The target is a methylated-DNA--protein-cysteine methyltransferase from Microbacteriaceae.

Target sequence: MRTLALVPPPPPGSGADVAPEGSGFVRLDSPVGRIEIHSRGFAVERVAVESEGRLPHDGLDERPDALLVAARTQVRDYFLGVRRWFDLPLRLTGSSFQRSVWSALATVEWGRTTTYGRLGETIGSPQAGRAVGGAVRANPLPILVPCHRVLGRTGGLTGYTVGAGVETKRWLLQHEGIVHREGPVAVP

Starting minibinder: MERGEIIIWQIRSEDGHVLSVNVGEKSFRFEYSKESELSPEEVIEIFREFLPGVEAEYEVEPERFSARVFGDIDISEEDFERLLERLAERVRRR

In silico complex, binder last:
């Protein structure tokens, strides 16, 4: 009896029905490096900023759609200084705590800032500053969800993992006319 | 501990009024300026076109309306996209 031929079933989602239908990506140049924008279904789900000369899908052809063309246009306009907000549906996947932080963060307008403590207060977790910092750093949609607008308690720049790190954050803040303290601040 | 999704969309009219839509798996939340010509009833009516059995509550605050739509939310991805497009269309025509 040959029922012990243990060929594992293919992983879930390995069939053609999970192919990139409704998913895609585009690239664009920017003052902070190249940017990749990714979609799933009707919403943008990821933004990557070039780090150490690399993007996640380097070497592959773009797979644009109407949403991604609109997203690329809006991000270009933001860097040109003629757009201050994004009219794009954003899909964010994460823990309940992360989603709360990202929702609050999304409301921080162009040219305004918040702090890790203030975000914690906004989501009803005033003592959770370290955990809020973790969620802010885990933001899958930098620029579109403005993690660069979060400053340390004294107005200093703190850890930023997007693009060239603190330099990218500094550039974005200066672009938006935001005054901040120069130099690194130890992350608590 | 389970991962979940949220859709965030800040829809702006030409006059600068903002409809913020925050969509979780079990409820929809939105808020917008009282100076908008968009009434809470219009927004709730759009939701009910796609989700006829849902409940809606709204609050009148000093400078804005906020509302929550809740209940048995059972909607296809396609209809959900259409719902969001209808909301955006209504806001953008100002």
């Amino acid at each position: 009896m040959r029922t012990l031929a243990l060929v594992p079933p293919p992983p879930p989602g390995s069939g053609a029905d999970v192919a990139p239908e409704g998913s895609g990506f585009v690239r664009l140049d920017s003052p902070v490096g190249r940017i990749e924008i990714h979609s799933r279904g009707f919403a943008v789900e990821r933004v990557a900023v070039e780090s150490e000369g690399r993007l996640p899908h380097d070497g592959l052809d773009e797979r644009p759609d109407a949403l991604l063309v609109a997203a690329r246009t809006q991000v270009r306009d933001y860097f040109l200084g003629v757009r201050r907000w994004f009219d794009l549906p954003l899909r964010l996947t994460g823990s309940s705590f992360q989603r709360s932080v990202w929702s609050a963060l999304a409301t921080v307008e162009w040219g305004r800032t918040t702090t890790y403590g203030r975000l914690g207060e906004t989501i009803g977790s005033p003592q959770a500053g370290r955990a809020v910092g973790g969620a802010v750093r885990a933001n899958p949609l930098p620029i579109l969800v403005p993690c660069h607008r979060v400053l340390g308690r004294t107005g200093g720049l703190t850890g930023y993992t997007v693009g060239a790190g603190v330099e990218t954050k500094r550039w974005l803040l200066q672009h938006e006319g935001i005054v901040h303290r120069e130099g690194p601040v130890a992350v608590p | 501990m389970e991962r979940g999704e949220i859709i965030i969309w800040q829809i702006r009219s030409e006059d600068g009024h903002v409809l913020s839509v925050n969509v979780g798996e079990k409820s929809f939340r939105f808020e917008y300026s009282k100076e908008s010509e968009l009434s809470p009833e219009e927004v709730i009516e759009i939701f009910r076109e796609f989700l006829p059995g849902v409940e809606a509550e709204y609050e009148v605050e000093p400078e804005r309306f906020s509302a929550r739509v809740f209940g048995d939310i059972d909607i296809s991805e396609e209809d959900f996209e259409r719902l969001l497009e209808r909301l955006a269309e209504r806001v953008r025509r100002r």

Every structure and outcome here is computed, and none has been confirmed by experiment.

Binder Q10, on the first strand, only grazes target F86, D87, A106 and T107. Can you determine whether binding rises after Q10->H?

Prediction: No, it falls sharply, and the mutant cannot be placed reliably on the target. Glutamine's faint contacts do not explain so large a loss.

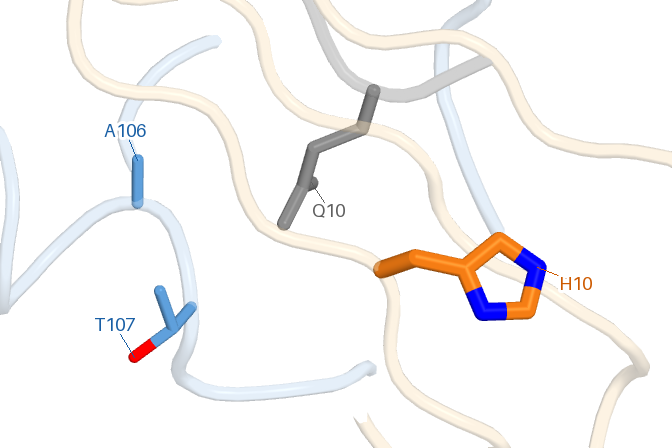
Q10->H overlaid on the earlier pose near target A106 and T107, with the old side chain gray, the new one orange and target residues blue. Only one of the repeated predictions is pictured each time, with dashes for its possible hydrogen bonds; only those that persist from model to model count as bonds in the text.

On the same strand, binder E5 forms salt bridges with target R40 and R91 and rests against R91 and T93. Would you estimate that E5->Q strengthens, weakens or preserves binding?

Prediction: Preserves it, by this estimate, and E5 stays. The binder shifts, Q5 hydrogen-bonds to target R91 and T93, and binder E2 pairs with target R40, plausibly offsetting the lost bridges.

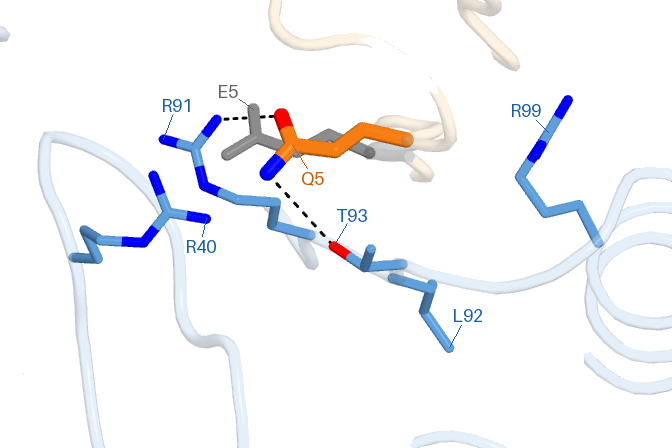
E5->Q near target R40, R91 and T93, with the old binder overlaid on the new pose.

Binder W9, also on the first strand, hydrogen-bonds to target D87 and lies against L88 and P89. Is W9->R predicted to strengthen or weaken binding?

Prediction: It weakens greatly, leaving no dependable bound arrangement. Arginine could in principle pair with target D87, but apparently cannot replace the broad aromatic ring against this loop.

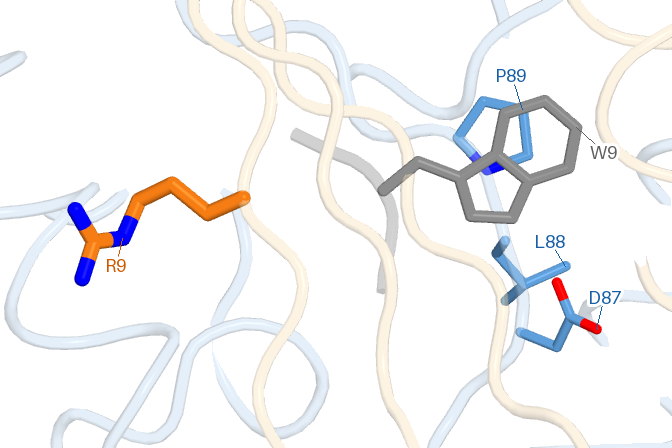
W9->R on the earlier pose, with target D87, L88 and P89.

Back at binder Q10, with its light touch on the target, does binding rise after Q10->R?

Prediction: Yes, it rises, and this mutant becomes the running best. R10 forms a salt bridge with target E109, and binder R12 gains one too. Long, positive side chains seem well suited to reaching this acidic loop residue.

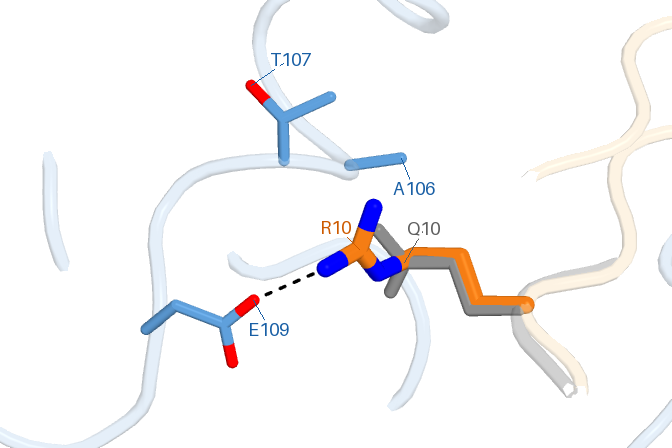
Q10->R with target A106, T107 and E109.

Binder I8 pairs its strand backbone with target L90 and nestles against L92, S103 and A106. What is your best estimate for I8->L: stronger, weaker or unchanged binding?

Prediction: About unchanged, so I8 remains. Leucine keeps these contacts except A106, while binder N22 gains a hydrogen bond to target S103. The site appears to accept a similar hydrophobic shape.

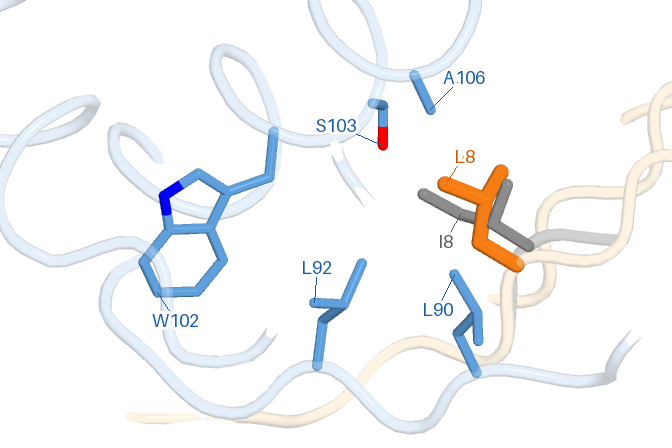
I8->L with target L90, L92, S103 and A106.

Farther along the strand, binder R12 leans on target W85 and bridges to E109. Is the R12->V mutant expected to bind more strongly or more weakly?

Prediction: Far more weakly. Valine still touches W85, but the binder moves, both bridges to target E109 disappear, and binder L84 leaves target F42. R12 probably helps hold the wider interface in position.

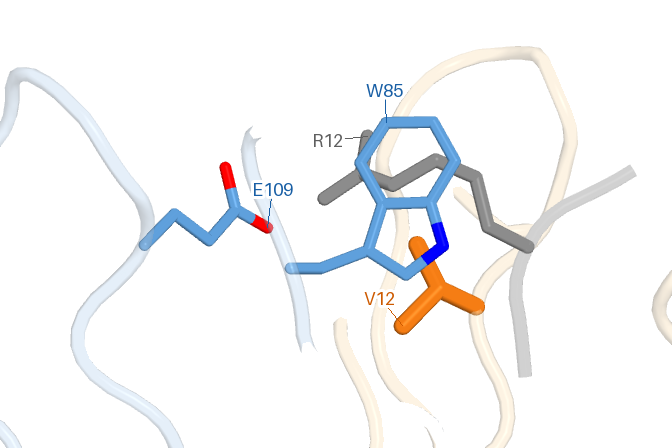
R12->V with target W85 and E109.

Between the two arginines, binder I11 just brushes target D87. Can you tell whether binding rises after I11->R?

Prediction: No, it drops steeply, and no trustworthy complex emerges. That slight contact offers little explanation; isoleucine may instead support the strand or the binder's own fold.

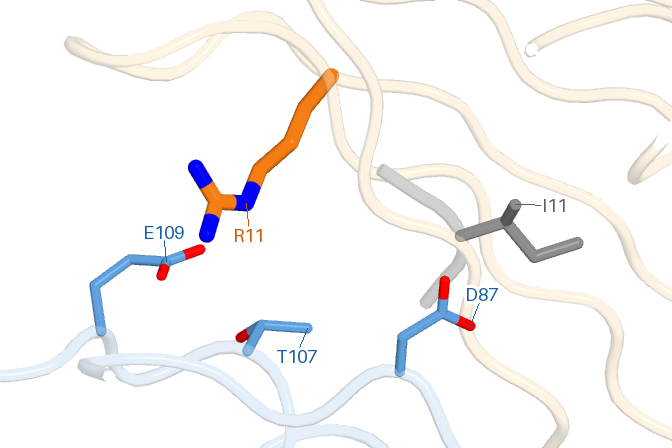
I11->R on the earlier pose, with target D87, T107 and E109.

Early in the first strand, binder G4 hydrogen-bonds through its backbone to target G94 and R99. Do you expect G4->W to strengthen, weaken or preserve binding?

Prediction: Weakens, by this estimate. Both bonds survive, so the contacts do not account for the decline. Glycine's small size or backbone freedom may matter here.

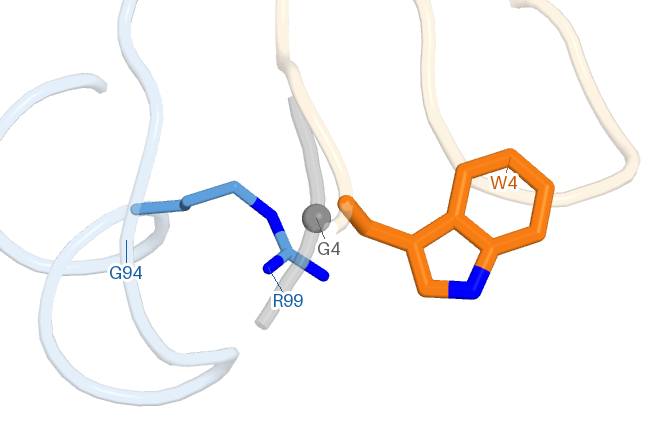
G4->W with target G94 and R99.

On the binder's second helix, E77 touches target F42 and forms a salt bridge with R91. Is E77->K predicted to strengthen or weaken binding?

Prediction: Weaken it. Lysine gives up both contacts and brings a positive charge close to target R91, likely turning attraction into repulsion.

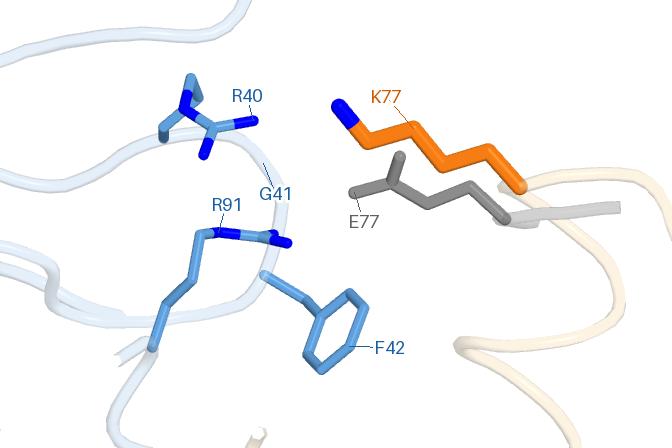
E77->K with target R40, F42 and R91.

Binder I8 sits between target strand residues L90 and L92 and helix residues S103 and A106. Does binding rise after I8->R?

Prediction: No, it falls. Arginine keeps those contacts. Elsewhere, binder E5 gains a hydrogen bond to target T93, binder I7 meets target A43, and binder E77 loses target F42. Since leucine is tolerated, the likely cost is fitting a longer, charged side chain into a largely nonpolar site.

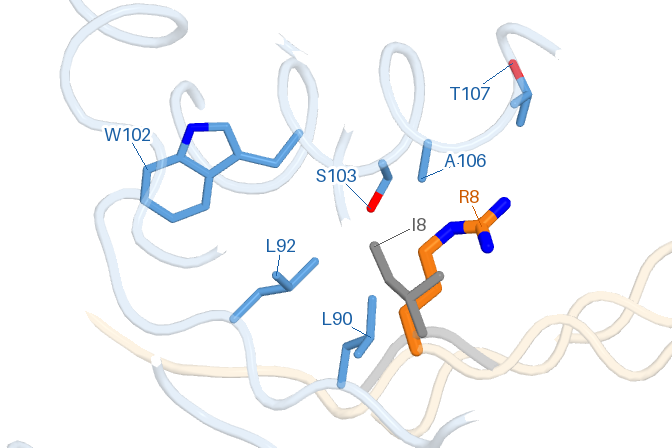
I8->R with target L90, L92, W102, S103 and A106.

Binder F80, on the second helix, presses against target loop residue F42. By your estimate, does F80->L strengthen, weaken or preserve binding?

Prediction: Strengthens it, and L80 joins R10 in the running best. Leucine touches the same F42, so the contacts alone give no reason. Perhaps the smaller hydrophobic side chain fits more comfortably beside the ring.

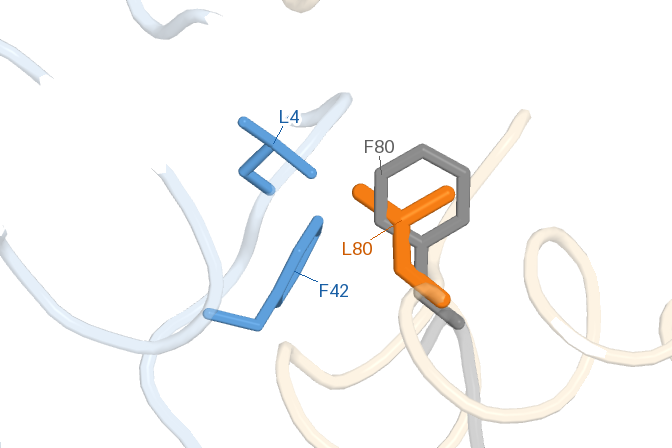
F80->L with target L4 and F42.

In the running best, first-strand R3 only skims target T93, G94 and R99. Is R3->T expected to strengthen or weaken binding?

Prediction: Neither; computed binding stays about the same, and R3 is retained. Threonine settles against target G94, suggesting that this position depends little on a long, charged side chain.

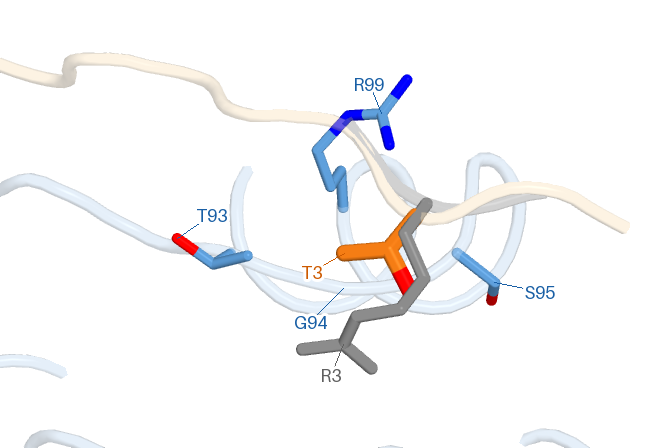
R3->T with target T93, G94 and R99.

Binder R10 now rests on target T107 as well as pairing with E109. Can you determine whether binding rises after R10->V?

Prediction: No, it falls a long way, with no reliable placement of the binder. Valine cannot form the salt bridge. Yet glutamine allows a complex without that bridge while histidine fares badly, so side-chain shape and flexibility probably count too.

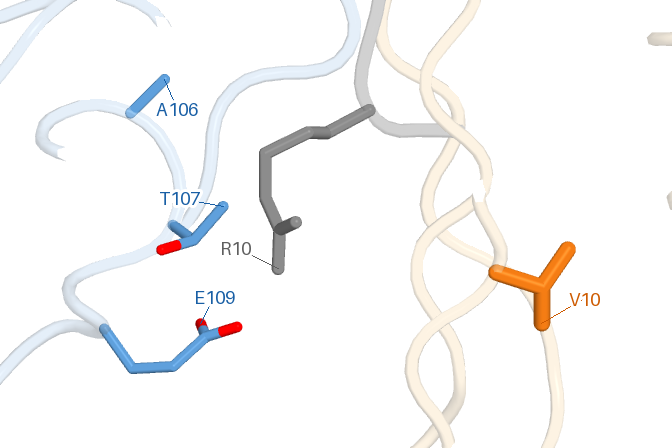
R10->V on the earlier pose, with target A106, T107 and E109.

Binder E81 is another second-helix residue lying against target F42. Would you judge that E81->K strengthens, weakens or preserves binding?

Prediction: Preserves it, and the edit is not carried forward. The pose shifts, lysine still meets F42, and binder N22 gains a hydrogen bond to target S103. Unlike E77, E81 has no salt bridge with the target to lose, which may explain the tolerance.

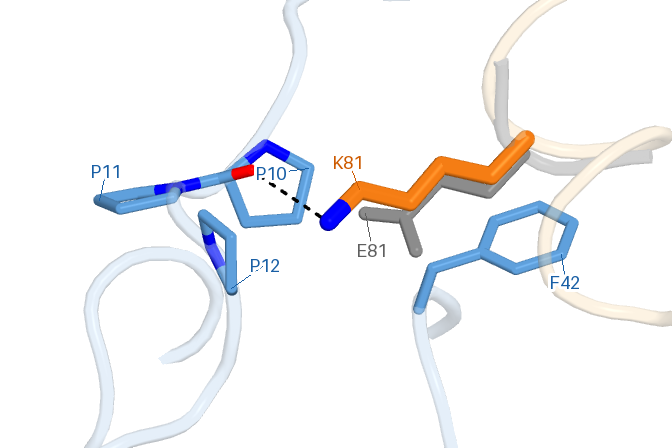
E81->K near target P10, P11, P12 and F42, with the old binder overlaid on the new pose.

From a binder loop, E25 forms a salt bridge with target helix residue R99. Is the E25->D mutant predicted to bind more strongly or more weakly?

Prediction: Much more weakly, and its bound position becomes uncertain. Aspartate keeps the charge but is one carbon shorter, so it may fall short of R99 or alter the loop's shape.

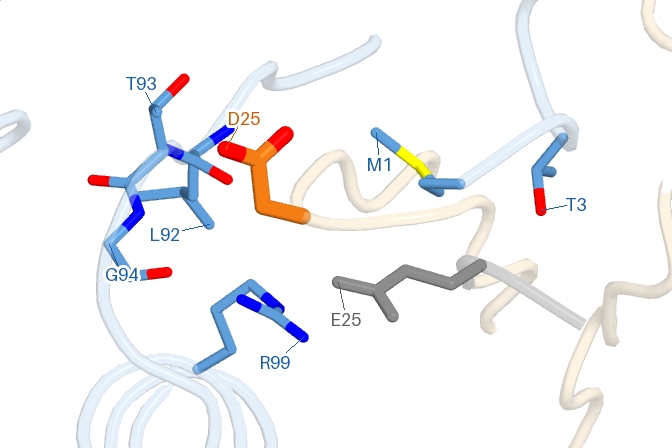
E25->D on the earlier pose, with target T93, G94 and R99.

On the binder's second strand, N22 makes only glancing contact with target S103 in the running best. Does binding rise after N22->F?

Prediction: Yes, it rises, and the edit is kept. Phenylalanine lies against S103, and binder R3 gains contact with target G94. The ring plausibly covers this helix surface better than asparagine, whose hydrogen bond comes and goes between mutants.

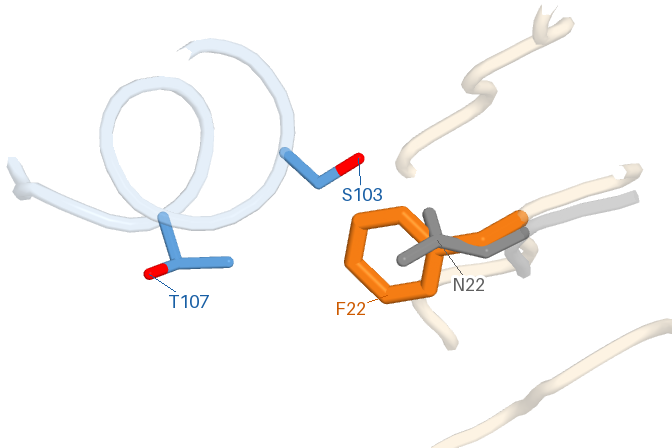
N22->F with target S103 and T107.

The best design overall carries Q10->R + F80->L + N22->F and is predicted to bind far better than the start, with a confidently modelled interface.

Final sequence: MERGEIIIWRIRSEDGHVLSVFVGEKSFRFEYSKESELSPEEVIEIFREFLPGVEAEYEVEPERFSARVFGDIDISEEDLERLLERLAERVRRR

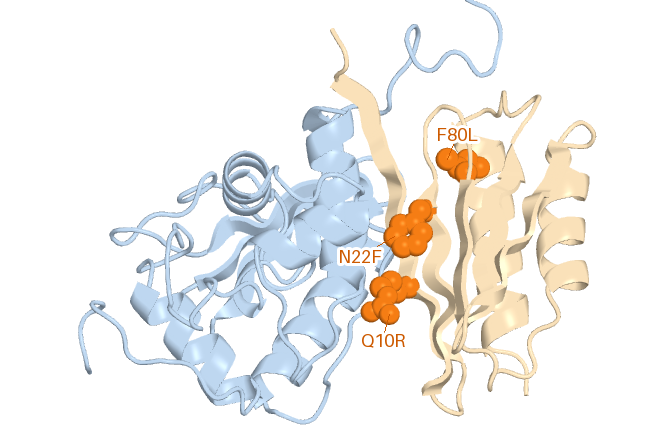
The final complex, with the target pale blue, the binder pale orange and side chains that differ from the start as orange spheres.

Against this target, the predictions favor a binder strand whose positions 4, 6 and 8 pair backbone to backbone with target G94, L92 and L90. They prefer glycine to tryptophan at binder position 4, isoleucine or leucine to arginine at 8, and tryptophan to arginine at 9. Binder I6 and I7 add hydrophobic contact, though neither is varied. Arginines at binder positions 10 and 12 are favored for reaching target E109, with isoleucine between them.

Around that strand, the predictions favor phenylalanine at binder position 22 against target S103, leucine at 80 against target F42, and glutamate at 77 facing target R91. Glutamate is also preferred at binder position 25, although its bridge to target R99 is not among the final design's contacts. Binder positions 3, 5 and 81 tolerate the replacements tried. The edits to avoid, by these estimates, also include histidine or valine at 10, arginine at 11, valine at 12, a shorter acid at 25 and a positive charge at 77.